The target is a MoaD-related C-terminal domain-containing protein from Chloroflexota, a family tied to molybdopterin cofactor biosynthesis; the sequence may be one domain of a longer protein. The binder is a minibinder of 65 residues.

Target sequence: MDADRTSVRLSLRGIGAWLVTAYLTELGGQEMEPGLVVGDGWQARVAAGEPVNIGAIRLGVTGVEFSGPAAAIAAARAAFEKKALRAGG

Starting binder, the first baseline: MDLEGLTKEDIKKIKEDYPFFVIAAIRYVNNGSGSSSSDPTVAEFKEMVKENPIIEKFAKAIIES

Modelled complex:
């Protein structure tokens, strides 16, 4: 069985690497080393990018590179967005 | 229009281009200063507010119409 591996690079504006890692861990990922989270069928390398200043506020930017089968990446991204982009309330 | 250190244009840009931050701000305000929040989004936001109180003013402003 051939794995159809790919990678997807994202730039997440306004969220820090710590929180991105926390969400990925809540999805079932495990941080195997600093900046590397491995989940069911996917892995994500998380790295802080250059912050952006908007007025007096400094906002973090976080890079995420997902690797794995395309379907696993799509599922992980959807679950991550559900956690990170829902107001909850 | 005048939050300390933020213009209306700054606020608009954040609302349009930084949805993760906007959601975090909303969760922070909706959680109140809640004594038992386990939401990591709220926890991180509280740390940001400690370092830069303008962030709390922003969060309250985006809830007001």
């Amino acid at each position: 069985m051939d794995a159809d591996r790919t990678s997807v690079r994202l730039s997440l504006r306004g969220i820090g690497a710590w929180l991105v890692t926390a969400y990925l861990t809540e999805l079932g990922g495990q941080e195997m080393e600093p900046g590397l989270v491995v989940g069911d069928g996917w892995q994500a390398r998380v790295a802080a990018g250059e912050p952006v200043n908007i007025g007096a506020i400094r906002l973090g930017v976080t890079g995420v590179e997902f690797s794995g089968p395309a379907a696993a990446i799509a599922a992980a991204r959807a679950a991550f967005e559900k956690k990170a982009l829902r107001a909850g309330g | 229009m005048d939050l300390e250190g933020l213009t209306k244009e700054d606020i608009k840009k954040i609302k349009e281009d930084y949805p993760f931050f906007v959601i975090a701000a909303i969760r922070y305000v909706n959680n109140g200063s809640g004594s038992s929040s386990s939401d990591p989004t709220v926890a991180e936001f509280k740390e940001m507010v400690k370092e830069n109180p303008i962030i709390e003013k922003f969060a309250k402003a985006i809830i007001e119409s």

The target's site has three neighbouring parts. One is a greasy pocket lined by L12, I15, F80, A84 and L85. Beside it, a helix offers W18, L19, A22, Y23 and E26. Across from these run strands and a loop with I54, A56, I57, R58 and L59. No assay stands behind what follows: the structures and the effects on binding are all a model's computed predictions.

Each mutant is built on the baseline, the best design so far. Try to answer before reading the prediction.

**Mutant 1: F20D/N52R**

Binder residue F20, on helix 2, fills the target's pocket of L12, I15, F80, A84 and L85. N52, in a loop, hydrogen-bonds to the backbone of the target's A56. Would changing both, F20D/N52R, be a step backward for this binder?

Prediction: Yes, binding worsens by a large margin, and the baseline stays. The model finds no settled placement for either new side chain. A likely reason is that a charged aspartate suits a greasy pocket badly, though N52R may share the blame.

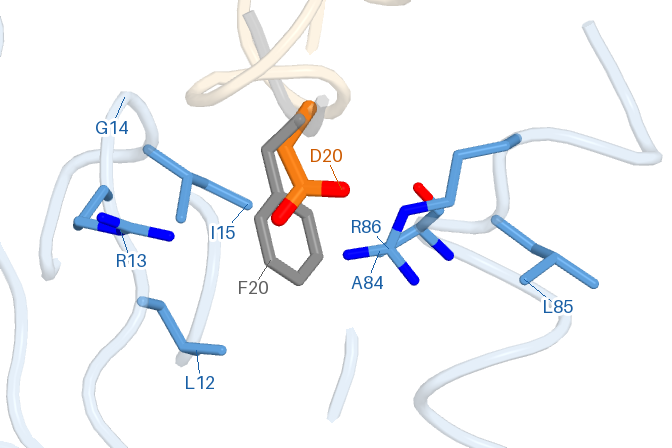
Close-up of F20D, with the old side chain gray, the new one orange and target residues including L12, I15, A84 and L85 blue. Each close-up shows one of several predicted models, with close polar atoms joined by dashes; the text counts only contacts that most of the models share.

**Mutant 2: F20Q/D17Y**

F20 is again the pocket residue. D17, on helix 1, makes a hydrogen bond from its backbone to the target's R13. I would like to ask, if you don't mind, whether F20Q/D17Y is bad news for the binding of the binder.

Prediction: Yes, it's bad news; the mutant is expected to bind worse, and neither change is kept. Neither residue is placed with confidence. Glutamine is uncharged but still polar, which probably fits the greasy pocket poorly. The share owed to D17Y is unknown.

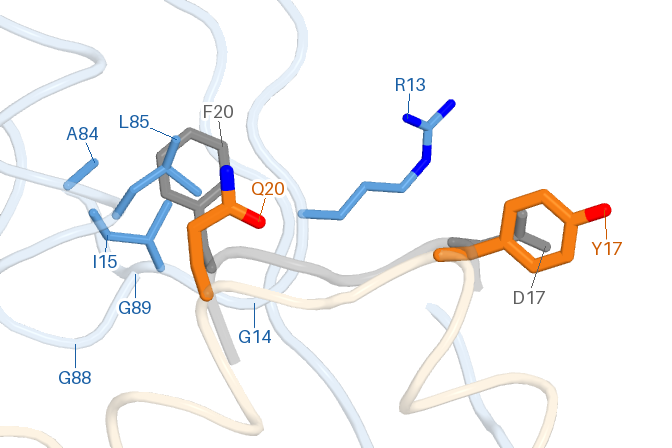
Close-up of F20Q and D17Y beside target residues R13, I15, A84 and L85.

**Mutant 3: F20Q/P40D**

F20Q returns with a new partner. P40, on helix 3, rests against the target's W18 and L19. Comment on whether F20Q/P40D favours or disfavours binding to the target.

Prediction: It disfavours binding, and the baseline stands. Again the model commits to no position for the new side chains. Both changes put polar or charged groups where greasy contacts were, which plausibly costs binding at each site, but the two effects are not separated.

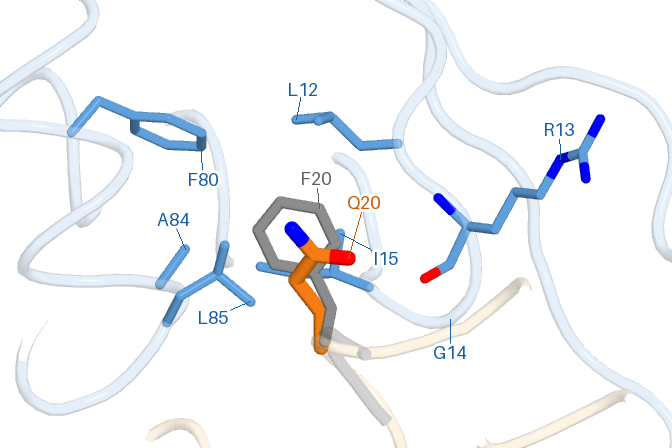
Close-up of F20Q near target residues L12, I15, F80, A84 and L85.

**Mutant 4: F20W/D17Q**

Now the pocket residue stays aromatic but grows, while D17, whose backbone bonds to the target's R13, becomes glutamine. Thinking about F20W/D17Q for the binder. Worth it?

Prediction: Probably not; binding is predicted to fall, so the baseline is unchanged. Neither new residue has a reliable pose. Tryptophan may simply be too large for this pocket, but D17Q could equally be at fault.

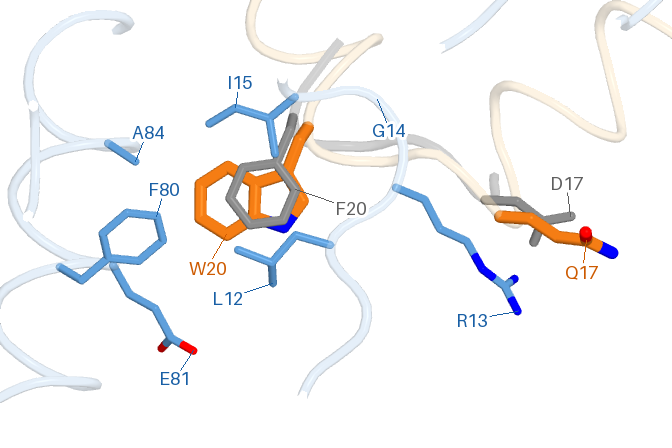
Close-up of F20W near target residues L12, I15, F80, E81 and A84.

**Mutant 5: F20W/E44Y**

F20W is tried again, this time with E44Y. E44, on helix 3, lies against the target's W18 and L19. What does the double change do to the strength of the complex?

Prediction: Nothing notable; the mutant is modelled as level with the baseline, which is kept. W20 touches only I15 and A84 of the pocket, and R27 loses some of its hydrogen bonds. Y44 keeps W18 and L19 and adds G16, with a hydrogen bond to that residue's backbone. Gains at 44 may offset losses elsewhere.

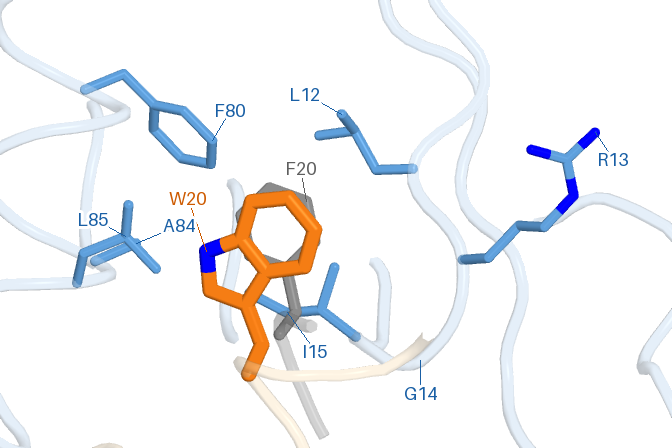
Close-up of F20W near target residues L12, I15, F80, A84 and L85.

**Mutant 6: I54A/I55Y**

I54 and I55 sit side by side on helix 4, and both press on the target's I57. One shrinks and the other becomes a larger aromatic. Report the expected binding outcome of I54A/I55Y relative to the baseline.

Prediction: Likely improved. Both changes carry forward into a new baseline. A54 makes only slight contact with A56 and I57, while Y55 still covers I57 and hydrogen-bonds to the backbone of R58. That added bond is a plausible source of the gain, though the pair is never split.

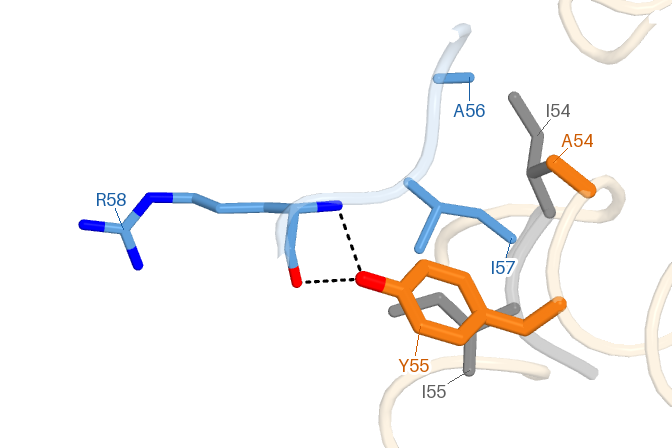
Close-up of I55Y and I54A beside target residues A56, I57 and R58.

**Mutant 7: K13S/I14L**

On helix 1, K13 lies against the target's I54, and I14 reaches I54, I57 and L59. Would K13S/I14L be a step backward for this binder?

Prediction: No, more like standing still; predicted binding is about the same, and the baseline stays. S13 scarcely meets I54, and L14 keeps I54 but loses I57 and L59. A54 picks up I57 in turn. Leucine is as greasy as isoleucine, which may be why so little changes.

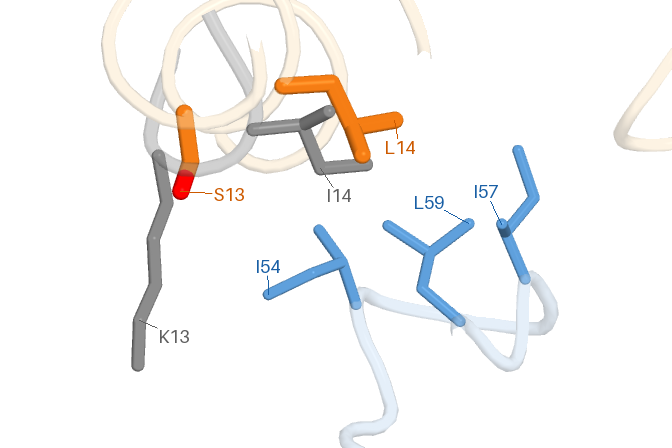
Close-up of I14L and K13S beside target residues I54, I57 and L59.

**Mutant 8: R27E/D39E**

R27, on helix 2, hydrogen-bonds to the target's Y23 and to the backbone of K83 and R86, and also covers A87. D39, in a loop, has no steady contact. I would like to ask, if you don't mind, whether R27E/D39E is bad news for binding.

Prediction: Yes, it's bad news; binding is expected to weaken, and the baseline holds. E27 keeps only A87. E39 forms a salt bridge with R86 but sits near the target's E26, a like charge. Losing arginine's hydrogen bonds probably outweighs the new salt bridge.

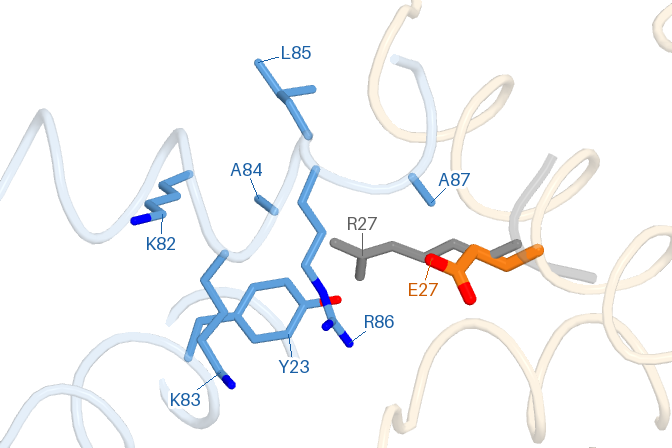
Close-up of R27E near target residues Y23, K83, R86 and A87.

**Mutant 9: G5F/R27Q**

G5, in a loop, pairs backbone to backbone with the target's A56. R27 is the hydrogen-bonding arginine just described. Comment on whether G5F/R27Q favours or disfavours binding to the target.

Prediction: It disfavours binding, strongly, and neither change is adopted. The model cannot place either new residue with confidence. Glutamine is shorter than arginine and uncharged, so it may not replace those bonds; how much G5F adds to the damage is unclear.

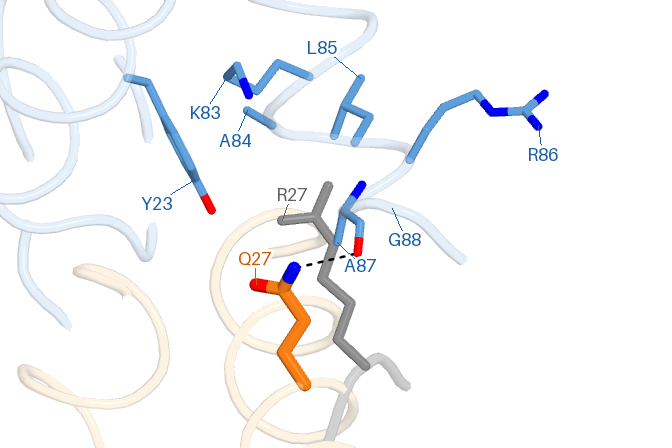
Close-up of R27Q near target residues Y23, K83, R86 and A87.

**Mutant 10: F20Y/D17E/T41A**

F20 fills the pocket, D17's backbone bonds to R13, and T41, on helix 3, touches the target's L19 and hydrogen-bonds to Y23. Thinking about F20Y/D17E/T41A for the binder. Worth it?

Prediction: Probably, yes. A gain in binding is predicted, and all three changes join the baseline. Y20 keeps every pocket contact. E17 has no steady contact, and A41 keeps L19 but gives up the bond to Y23. P40 now also reaches A22, Y23 and E26. Tyrosine's aromatic ring likely preserves the pocket fit, but no single change can claim the gain.

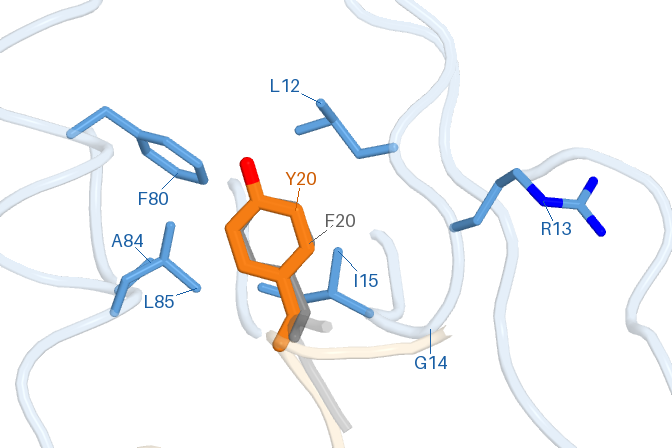
Close-up of F20Y near target residues L12, I15, F80, A84 and L85.

**Mutant 11: P40Y/A54Y**

P40 now spans W18, L19, A22, Y23 and E26 of the target; A54 only grazes A56 and I57. What does P40Y/A54Y do to the strength of the complex?

Prediction: Weakens it, according to the model, and the baseline remains. Y40 keeps only A22 and E26, Y54 merely grazes A56, and N52 loses its bond to the A56 backbone. The larger side chains probably disturb a close fit, at one position or both.

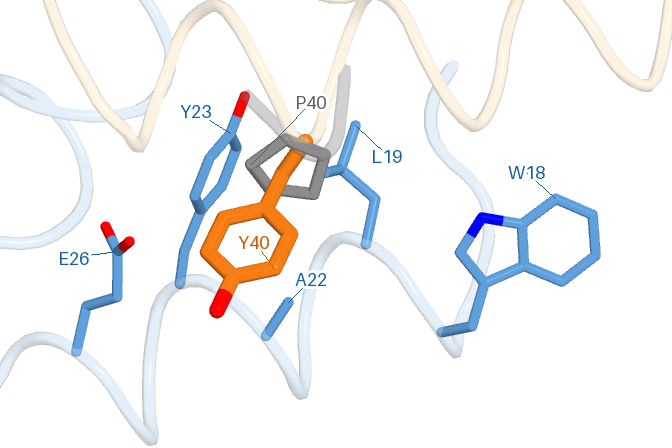
Close-up of P40Y near target residues W18, L19, A22, Y23 and E26.

**Mutant 12: K13I/E4D/N30E**

K13 lies against I54, E4 grazes A56, and N30, on helix 2, has no steady contact. Report the expected binding outcome of K13I/E4D/N30E relative to the baseline.

Prediction: Likely impaired, so nothing is carried forward. I13 contacts I54 less than lysine did, D4 still grazes A56, and E30 lightly meets G88. These small shifts do not clearly explain the loss.

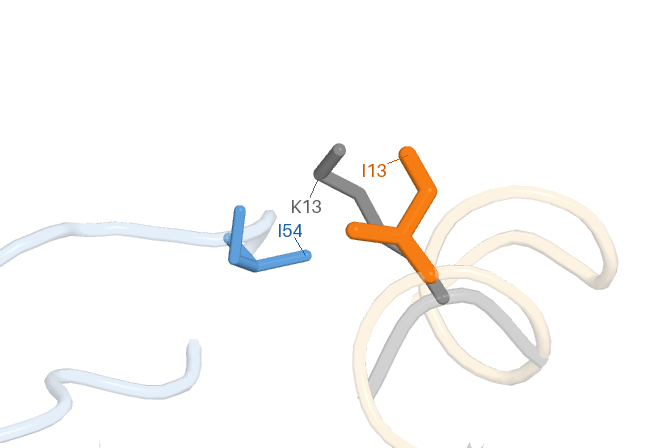
Close-up of K13I beside target residue I54.

**Mutant 13: Y20L/F21L/A54V**

Y20 fills the pocket. Its neighbour F21 covers the target's G14, I57 and L59, and A54 sits lightly by A56 and I57. Would Y20L/F21L/A54V be a step backward for this binder?

Prediction: Yes, binding worsens greatly, and the baseline stays. None of the three gets a dependable pose. Leucine is greasy but lacks an aromatic ring, so losing two rings at once is a plausible cause, with A54V's part unknown.

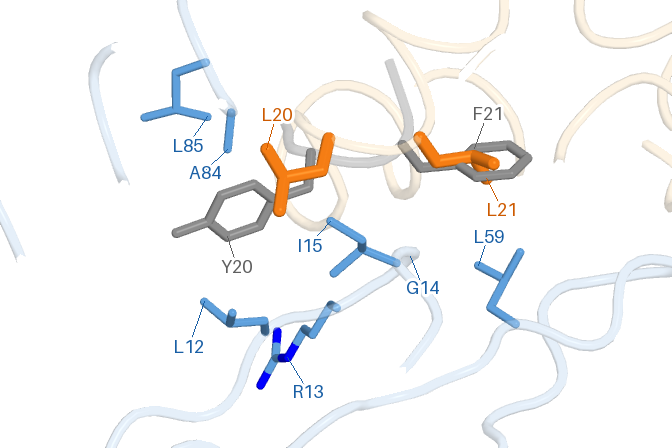
Close-up of Y20L and F21L near target residues L12, I15, L59, A84 and L85.

**Mutant 14: F21R/Y18L**

Y18, in a loop, hydrogen-bonds to the target's R13 and also touches G14 and L59. F21 is the ring over I57 and L59. I would like to ask, if you don't mind, whether F21R/Y18L is bad news for binding.

Prediction: Yes, it's very bad news; a large loss is expected, and both changes are dropped. Neither residue is confidently placed. Arginine's charge suits a greasy patch poorly, and leucine cannot hydrogen-bond through its side chain, so either change could hurt.

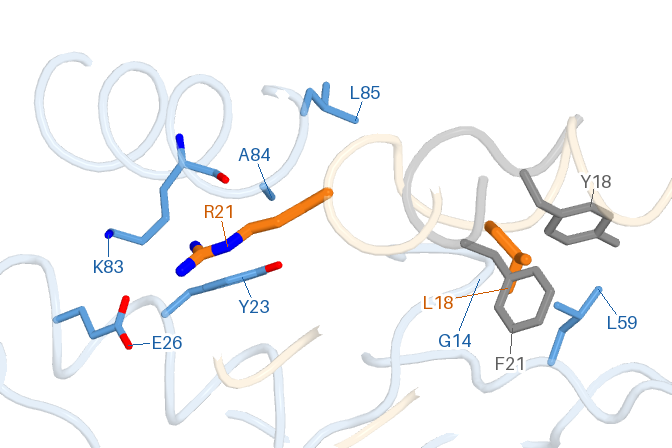
Close-up of Y18L and F21R, laid onto the earlier design's pose, near target residues G14, L59, A84 and L85.

**Mutant 15: R27Y/E44G**

R27 holds Y23 and the backbone of K83 and R86; E44 rests on W18. Comment on whether R27Y/E44G favours or disfavours binding to the target.

Prediction: It disfavours binding, by a wide margin, and the baseline is kept. Y27 touches only R86, without arginine's hydrogen bonds, and G44 hardly meets W18. N52 also loses its bond to A56. The lost hydrogen bonds probably matter, but E44G is not ruled out.

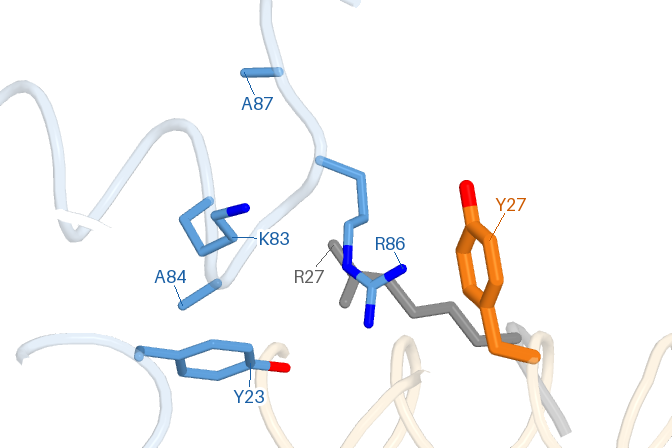
Close-up of R27Y near target residues Y23, K83, R86 and A87.

**Mutant 16: E44F/I63K**

E44 rests on the target's W18. I63, on helix 4, has no steady contact with the target. Thinking about E44F/I63K for the binder. Worth it?

Prediction: Probably, yes. A gain in binding is predicted, and both changes enter the baseline. F44 still covers W18, and K63 still touches nothing steadily. An aromatic ring plausibly suits tryptophan better than a charged glutamate does, though I63K is not tested apart.

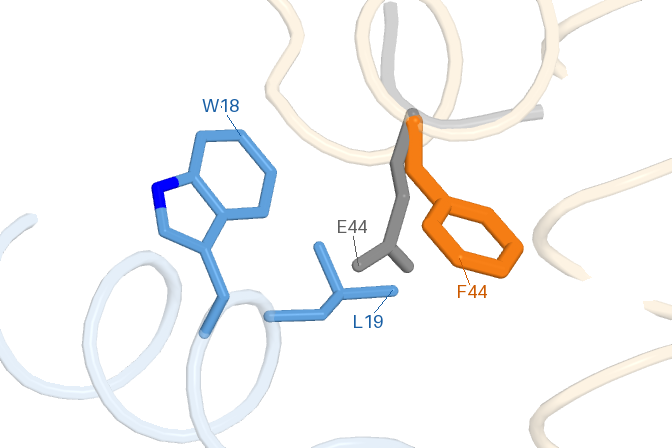
Close-up of E44F beside target residues W18 and L19.

**Mutant 17: P40Y/R27K**

P40 spans the target helix from W18 to E26, and R27 holds its hydrogen bonds to Y23, K83 and R86. What does P40Y/R27K do to the strength of the complex?

Prediction: Weakens it, and heavily; the baseline stands. Y40 keeps W18, A22 and E26 but loses L19 and Y23. K27 only skims its old partners. Lysine keeps the positive charge, so charge alone seems not to replace arginine's hydrogen bonds, though P40Y may contribute.

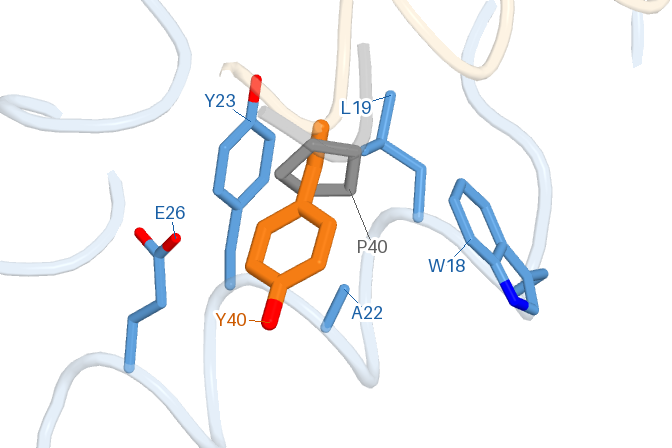
Close-up of P40Y near target residues W18, L19, A22, Y23 and E26.

**What this target wants**

The best design is the baseline set by E44F/I63K. It also carries I54A/I55Y and F20Y/D17E/T41A, and is predicted to bind far better than the start.

Final binder: MDLEGLTKEDIKKIKEEYPYFVIAAIRYVNNGSGSSSSDPAVAFFKEMVKENPAYEKFAKAIKES

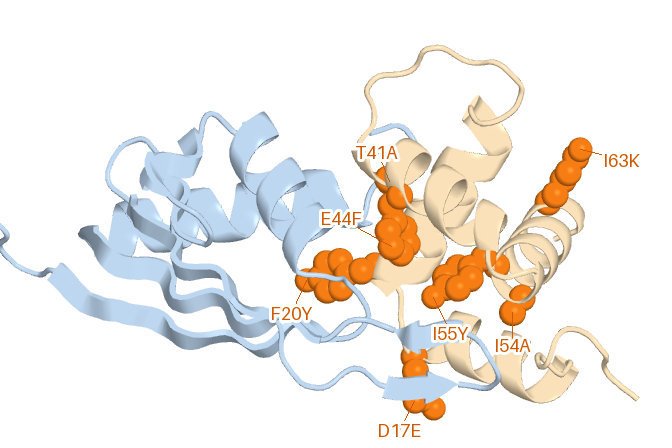
The whole final complex, target pale blue and binder pale orange, with the side chains that differ from the start as orange spheres.

The predictions favor an aromatic residue at position 20, in the pocket of L12, I15, F80, A84 and L85. Tyrosine appears in a winning mutant, and in the final model it also hydrogen-bonds to E81. Tryptophan does no better than break even, while aspartate, glutamine and leucine appear only in losing mutants. Phenylalanine at 21 also looks worth keeping over I57 and L59.

Position 27 seems to want arginine: glutamate, glutamine, tyrosine and lysine all fall short, though always in company. Proline at 40 looks similar, since aspartate and tyrosine appear there only in losing mutants. At 44, facing W18, an aromatic side chain is favored over glycine, and phenylalanine arrives with a gain.

On helix 4, small alanine at 54 beside tyrosine at 55 works as a pair; bulkier residues at 54 appear only in losses. Position 17 looks more tolerant, as glutamate there accompanies a gain despite losing contact with R13. G5 and N52, which both bond to A56, are each changed only once, in heavily losing pairs, so keeping them is the cautious choice.

Above all, avoid putting charged or polar groups into the greasy pocket, and avoid trading away R27's hydrogen bonds.